The target is a DUF736 domain-containing protein from Sphingomonadaceae.

Target sequence: MIDIGTFEVVDDGFKGRIRTLCLDAEIVVHALRSHDRAISGYDVRLGPDAFGTRIGCGVSRVNGALGPCIELLLDDPSFAAPIRATLYPSLLGGGRHDLFWSKPSGRWKIE

Starting minibinder sequence: SSAREELRMLVEDTLGVARALIRKAQRDAKNAKQKLRAFQMILDSINKLLKEVEEYPNLKKERAQVLRFRARMRRLIKQTKKEVAEEEARGGN

The predicted pose of the binder on its target:
């Protein structure tokens, strides 16, 4: 697992920046609400606001040990493969969340 | 074997996130007290994971993996408590 960004809570979701070798972009994780105001999912968009190009989606999850999180799937024509990453509340507080990218499971292998 | 494999992967993923959270706290905590609080929260999560794994008595390897991680967290917390005491002694003078 690799920390690839830090996000702030905003009115309808999260705003932050993803920084990797080849991806450096401001991102908005915008909450989608049903008619009863419950969050049904998330749109992921290029920032700085929630009206930019959609680059993915998110769903709320509960990890039995780590608690609530948001699983993101990011997909763009410039990506070699979709990026899966998970947003967790920061243990250091301050209303922040951390985005973690997971390596594919298993060992590196020469083909 | 698929249910066992799925739970093994869940343990691996959860411990993977926990390792990343340790690194984040070590890098970004402002002081030892903030770091200690983060490590105690991680330990609490590992204890919850252990309870889930223990509901499946045929997952001995996964249980051992989680127990080893808990032992690591307890040692890290003990070390960090010493750092807190040292920082408080300097700040109290």
């Amino acid at each position: 697992m690799i920390d690839i960004g830090t996000f702030e809570v905003v009115d309808d979701g999260f705003k932050g920046r993803i920084r990797t070798l080849c991806l450096d972009a401001e991102i908005v994780v915008h909450a989608l609400r049903s008619h009863d105001r419950a969050i049904s999912g998330y749109d992921v968009r290029l920032g700085p606001d929630a009206f930019g190009t959609r680059i993915g989606c998110g769903v709320s999850r509960v990890n039995g040990a780590l608690g609530p999180c948001i699983e993101l799937l990011l997909d763009d024509p410039s990506f070699a493969a979709p990026i899966r990453a998970t947003l967790y509340p920061s243990l250091l507080g301050g209303g922040r969340h951390d985005l973690f990218w997971s390596k594919p499971s298993g060992r590196w292998k020469i083909e | 074997s698929s249910a066992r494999e799925e739970l093994r992967m869940l343990v691996e993923d959860t411990l993977g996130v926990a390792r990343a959270l340790i690194r984040k706290a070590q890098r970004d905590a402002k002081n030892a007290k903030q770091k200690l609080r983060a490590f105690q929260m991680i330990l609490d999560s590992i204890n919850k994971l252990l309870k889930e794994v223990e509901e499946y008595p045929n997952l001995k390897k996964e249980r051992a993996q989680v127990l080893r991680f808990r032992a690591r967290m307890r040692r890290l917390i003990k070390q960090t408590k010493k750092e807190v005491a040292e920082e408080e002694a300097r700040g109290g003078n």

All structures and outcomes described here are computed predictions, untested by experiment.

The first variant of the binder, A29T/K48F/E52Q, was expected to bind much more weakly than the starting design, which remained the baseline. On binder helix 2, K48 and E52 had only grazed target G64 and A65; F48 now packed against G64, and Q52 hydrogen-bonded to its backbone. Loop residue 29 still just brushed target L92. These added contacts did not explain the loss.

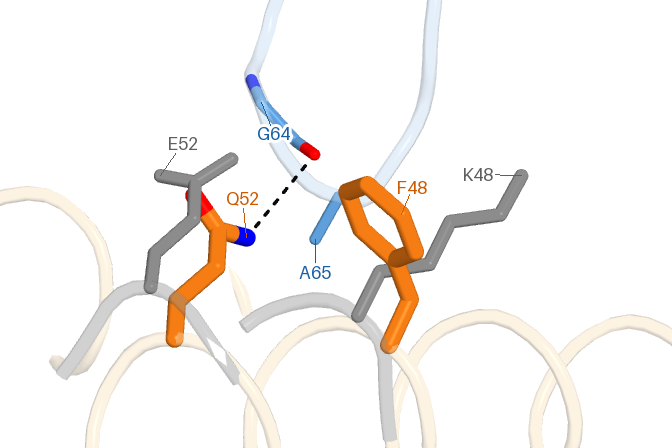
K48F and E52Q near target G64 and A65, with old side chains in gray, new ones in orange and target residues in blue. Each close-up shows one of several predicted models, with close polar atoms joined by dashes; only those that persist from model to model count as bonds in the text.

With L10N/E52Q/E54D, predicted affinity rose, and this variant became the baseline. Q52 again hydrogen-bonded to the backbone of target G64 and also packed against it. A glutamine amide can donate a hydrogen bond, as a glutamate carboxylate cannot, which may suit this exposed stretch of backbone. Neither N10 on helix 1 nor D54 on helix 2 held a steady target contact, but the gain could not be assigned to Q52 alone.

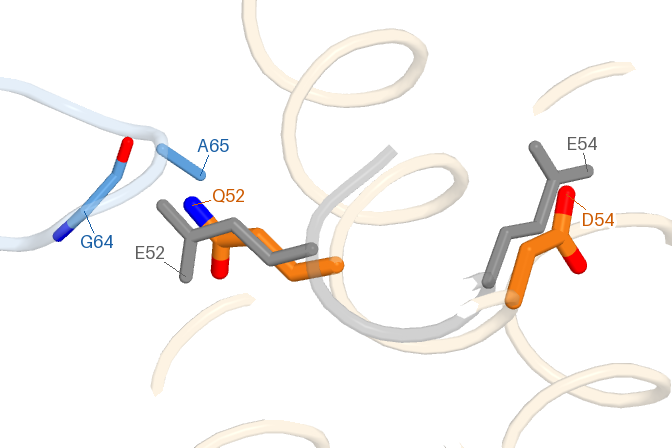
E52Q and E54D, shown with target G64 and A65.

R27H/A29M/I42V lowered predicted affinity sharply and was discarded. At the end of helix 1, histidine lost the salt bridge that R27 had made with target D3. M29 packed on target L92, and V42 still reached target L91, but the hydrogen bonds from binder T14 to target N63 and from binder Q52 to target G64 disappeared. The damage may therefore have been spread across the interface.

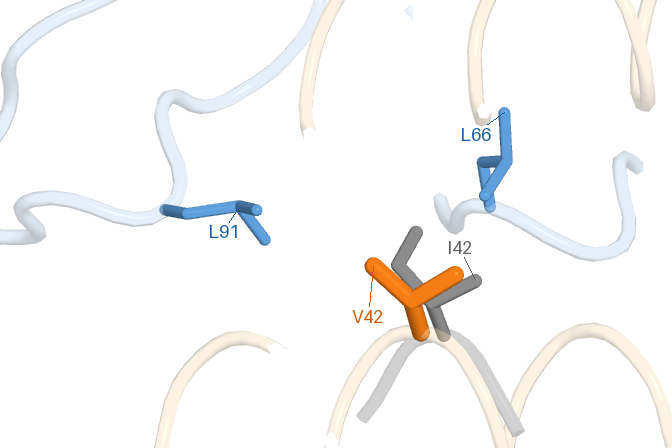
I42V beside target L66 and L91.

A29S/K48Q/L49M was also expected to be a much weaker binder than the baseline. Locally, little differed: M49 packed on target A65 as leucine had, while S29 and Q48 stayed at the fringe. The neighboring Q52 lost its hydrogen bond to target G64, although that seemed too little to account for so large a drop.

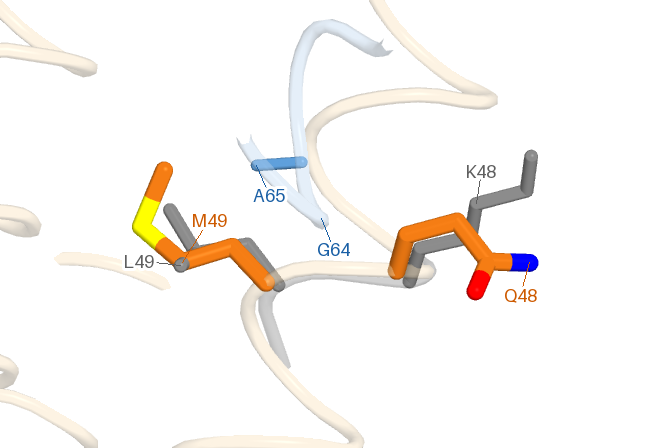
K48Q and L49M near target G64 and A65.

For E12D/A38L/S45W, predicted affinity fell steeply, and the binder could not be placed reliably on the target. In the baseline, E12 had no lasting contact, but two small helix 2 residues lay directly against the target: A38 packed on L91, and S45 hydrogen-bonded to the backbone of A65. Leucine and tryptophan may have been too bulky for those spaces.

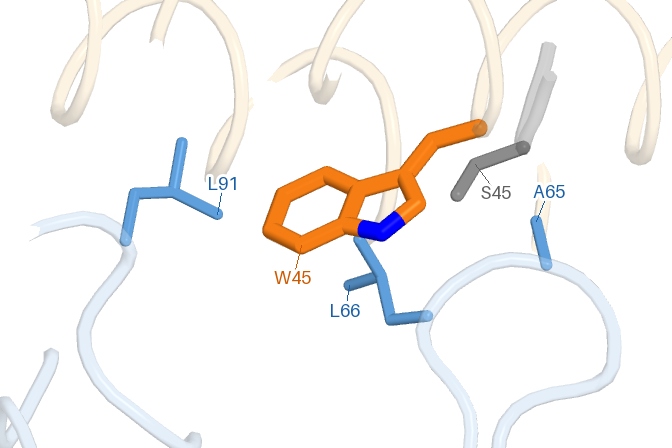
S45W with target A65, L66 and L91.

E12P/D13S/A18G, confined to helix 1, gave a weaker predicted binder and was set aside. S13 only brushed target M1, on which D13 had packed, and G18 gave up a slight contact with target L66. Binder V17 also lost its packing on target F100, and binder D28 came near the like-charged target D3. Proline and glycine both destabilize helices, so this one may have presented its binding face less well.

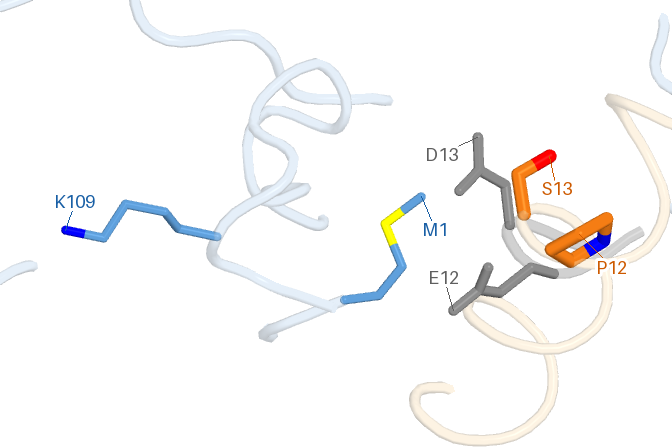
D13S and E12P, shown with target M1 and K109.

The variant E12I/A25I/S45N brought a large fall in predicted affinity. I12 stayed off the target, while I25 improved on the light touch of alanine by packing against target L92. N45 packed on target L66 and hydrogen-bonded to the backbone of target G67 in place of A65. Binder T14, R27 and Q52 all lost polar contacts, suggesting that the larger side chains had shifted the binder's seating.

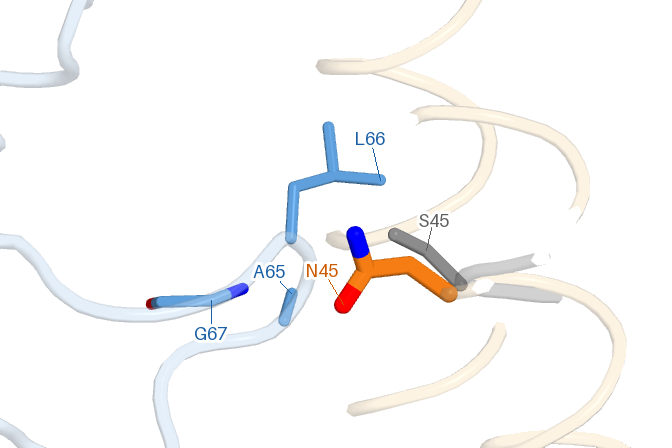
S45N beside target A65, L66 and G67.

S45N/K48G/L49D, all on helix 2, was likewise predicted to bind far more weakly. This time N45 kept the hydrogen bond to the backbone of target A65, but G48 made no steady contact and binder Q52 left target G64. D49 put a charge against the methyl group of target A65, where leucine had been. That mismatch, together with a glycine in the helix, may have contributed.

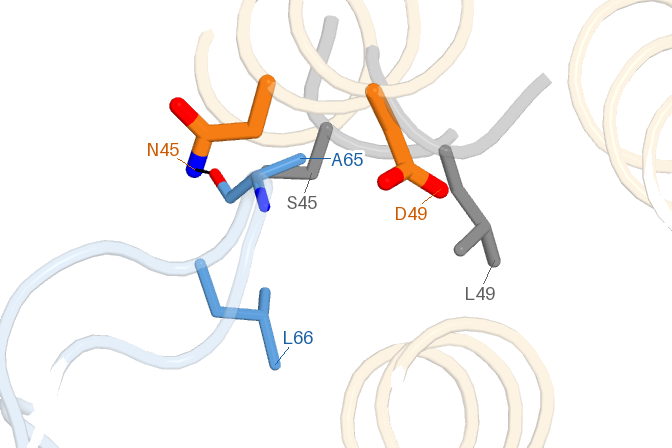
S45N and L49D near target A65 and L66.

With T14V/V17I/D28N, predicted affinity again dropped far below the baseline. On helix 1, V14 packed on target A65 and L66 but lacked the hydroxyl that had hydrogen-bonded to target N63. V17 had nestled among target M1, L66, Y88 and F100; isoleucine lost the F100 contact, perhaps because its extra carbon fitted poorly. N28 still grazed target L92, and binder Q52 lost its hold on target G64.

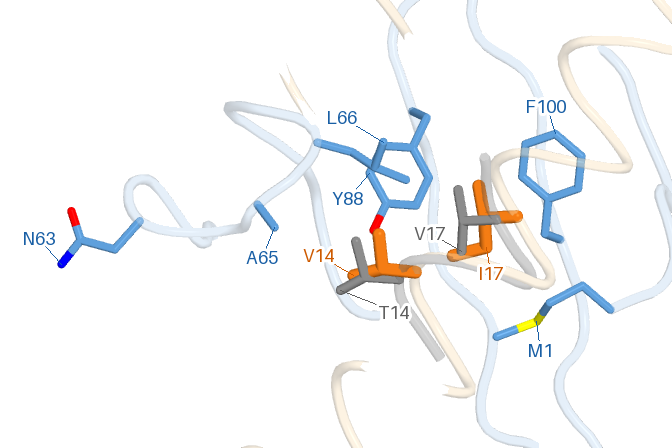
V17I and T14V among target M1, N63, A65, L66, Y88 and F100.

The single change L21R was expected to make a stronger binder, and it was carried forward into the baseline. In the middle of helix 1, leucine had packed on target L91 and F100. Arginine gave up F100 but kept L91 and added a hydrogen bond to the backbone of target P89. It probably suited this site because its aliphatic stem could lie against a hydrophobic surface while its guanidinium group reached a backbone carbonyl.

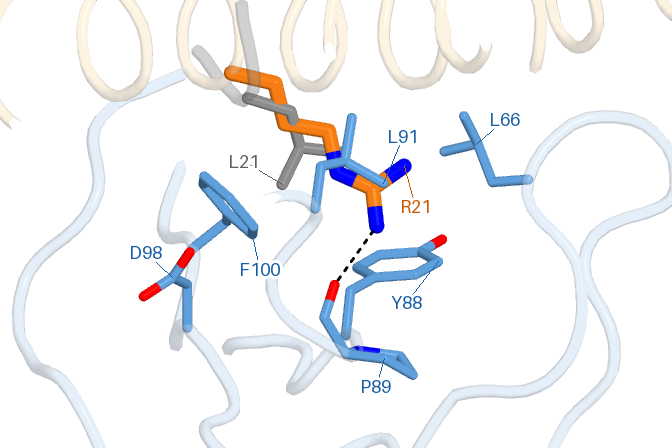
L21R among target L66, Y88, P89, L91, D98 and F100.

D13T alone left predicted affinity essentially unchanged and was not adopted. Aspartate had brushed target M1 and S102, and threonine brushed M1 and Y88, so this helix 1 position remained peripheral. Binder T14 lost its hydrogen bond to target N63, and binder Q52 its packing on target G64, at no evident cost.

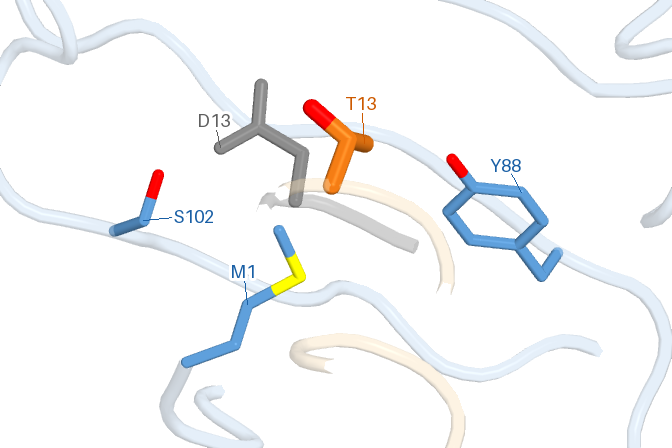
D13T near target M1, Y88 and S102.

D13I was also expected to bind about as well as the baseline, which stayed in place. Isoleucine made the same glancing contacts as threonine, with the same losses elsewhere, while binder A20 gained packing on target M1. Charged, polar and hydrophobic side chains thus seemed about equally acceptable at position 13.

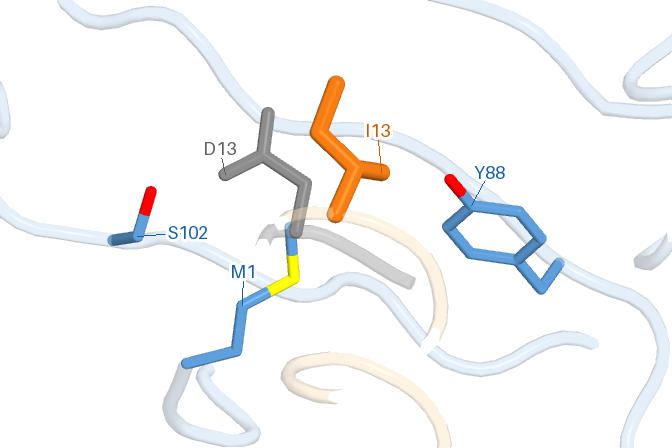
D13I near target M1, Y88 and S102.

A29Y/A38F/L49P caused a steep fall in predicted affinity and yielded no dependable binding pose. Aromatic rings replaced the alanines beside target L92 and L91, and proline replaced the leucine that had packed on target A65. Crowding, distortion of helix 2 or both could have been responsible.

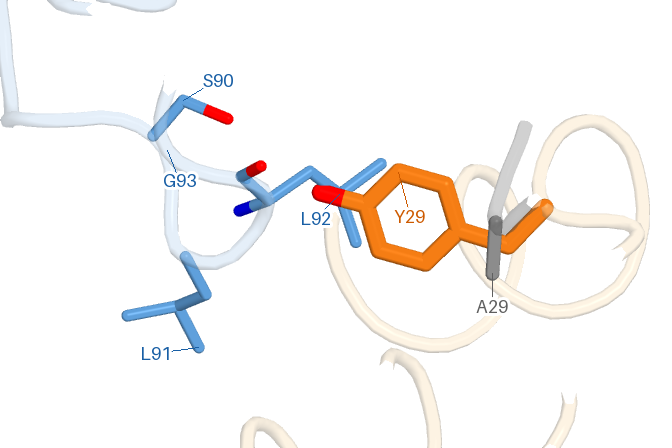
A29Y laid onto the baseline's pose, with target S90, L91, L92 and G93.

G16Q/A29V/Q52R was expected to be a weaker binder and was not kept. Where glycine had hardly touched target M1, Q16 on helix 1 packed against it and hydrogen-bonded to its backbone. V29 packed on target L92, but binder Q34 lost both its packing and its backbone hydrogen bond there. R52 still packed on target G64 without hydrogen-bonding to it. The new contacts apparently did not repay the losses.

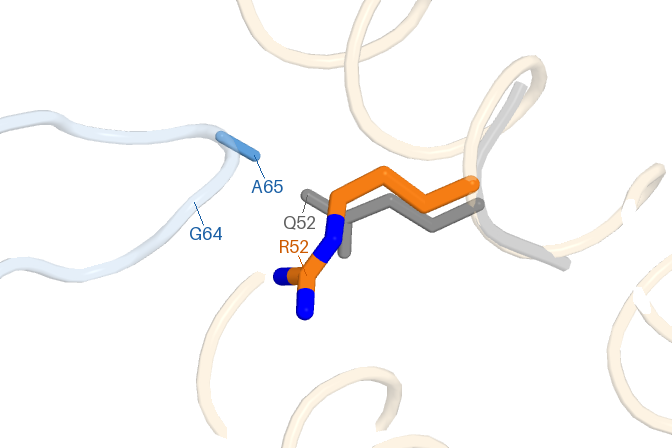
Q52R beside target G64 and A65.

For A29Y/A38F/M41L, predicted affinity was far lower than for the baseline. On helix 2, F38 reached target L92 as well as L91, and L41 packed on L91 as methionine had; Y29 only grazed L92. However, binder Q34 lost its hydrogen bond to target L92, binder R27 its salt bridge to target D3, and binder K24 its packing on target D98. As in the other variants that enlarged A38, the extra bulk may have disturbed a close fit.

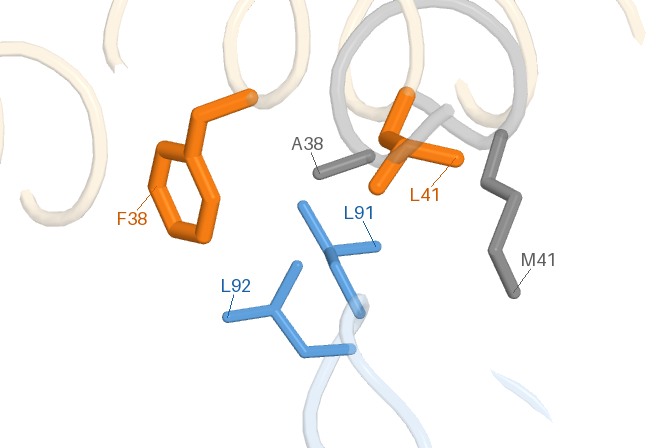
A38F and M41L against target L91 and L92.

D13T/T14V/A20L raised predicted affinity and became the new baseline. On helix 1, A20 had packed only on target F100, whereas leucine also reached target M1 and I2. V14 again exchanged the hydrogen bond to target N63 for packing on A65, keeping L66. The gain came although binder R23, R27 and L49 lost their contacts with target M1, D3 and A65, respectively. Since D13T had been neutral alone and T14V had appeared in a much weaker predicted binder, fuller hydrophobic packing by L20 was the likeliest cause, though it was never isolated.

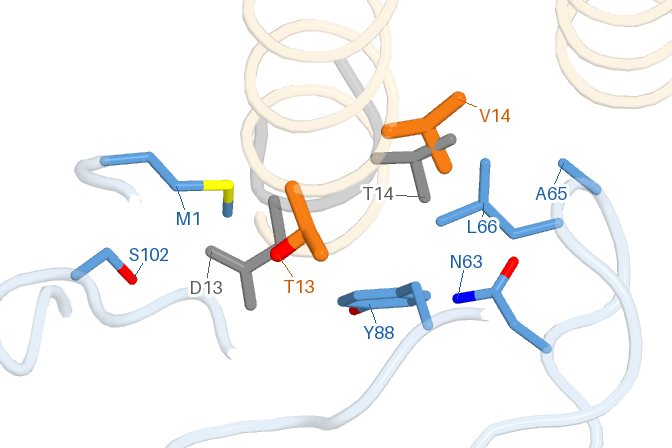
T14V and D13T among target M1, N63, A65, L66, Y88 and S102.

M9L/E12H/I42S made no appreciable difference to predicted affinity, and the baseline was retained. L9 and H12 on helix 1 had no steady target contacts, and S42 merely brushed target L91, on which isoleucine had packed. Binder D28 gained a salt bridge with target R96, and binder Q52 regained its hydrogen bond to target G64. Either these offset the lost packing or position 42 mattered little.

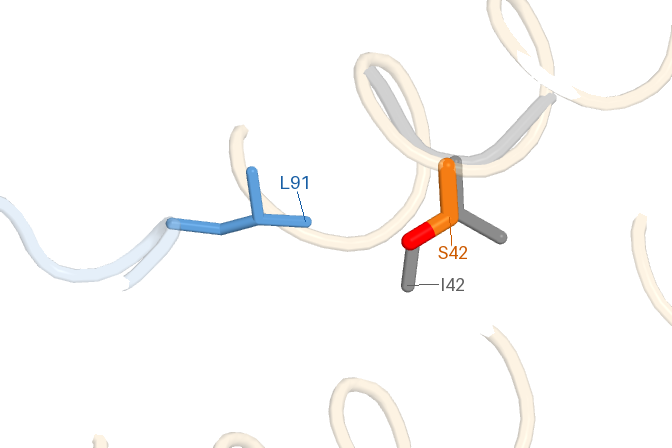
I42S beside target L91.

With M9Q/G16V/K24R, predicted affinity fell, so the baseline stood. On helix 1, K24 had formed salt bridges with target D3 and D98 while packing on D98 and F100; arginine kept only the bridge to D98. Q9 stayed off the target. V16 packed on target M1 and F100, but binder V17 and L20 lost M1, and L20 moved from target I2 toward D3 and D98. Both the poorer fit of arginine and crowding by valine may have counted.

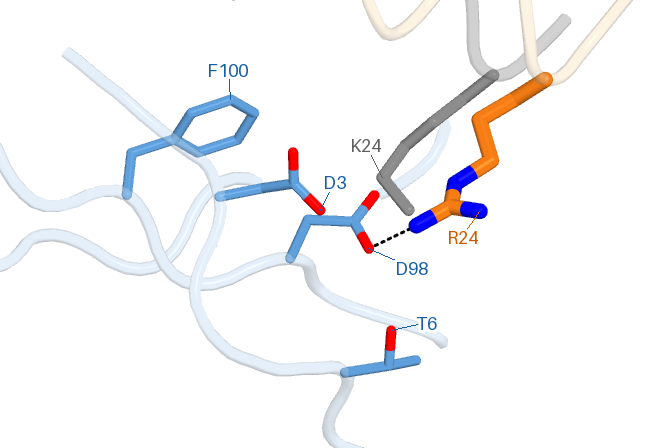
K24R among target D3, T6, D98 and F100.

The best design overall combined L10N/E52Q/E54D, L21R and D13T/T14V/A20L. It was expected to be a much stronger binder than the starting design, and its interface was modelled with confidence.

Final sequence: SSAREELRMNVETVLGVARLRIRKAQRDAKNAKQKLRAFQMILDSINKLLKQVDEYPNLKKERAQVLRFRARMRRLIKQTKKEVAEEEARGGN

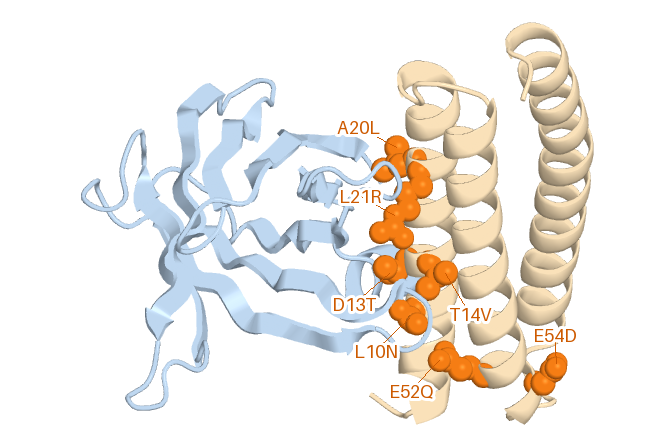
The final complex, with the target in pale blue, the binder in pale orange and side chains that differ from the start as orange spheres.

The predictions favored a hydrophobic stripe on binder helix 1, with V14, V17 and L20 covering target M1, I2, A65, L66, Y88 and F100. Polar groups bordered it: binder N10 hydrogen-bonded to target N63 in the final model, and binder K24 paired with target D3 and D98. The clearest preference, from a change made alone, was for arginine over leucine at binder position 21, where it packed on target L91 and reached the backbone of P89.

On helix 2, the favored design surrounded target L91 with the nonpolar A38, M41 and I42, although serine at 42 was tolerated in one combination. Binder Q34 and S45 hydrogen-bonded to the backbones of target L92 and A65, and binder K48 packed on A65. Binder position 13 accepted varied chemistry, and the hydrogen bonds of T14 and Q52 and the salt bridge of R27 were dispensable.

The predictions argued against enlarging binder G16, A38 or S45, replacing A29, V17, K24, K48 or L49, and introducing proline or glycine into the helices, though these changes were only tried in combinations. Added contacts often accompanied lower predicted affinity, so the favored side chains appeared to be those that filled available space without displacing their neighbors.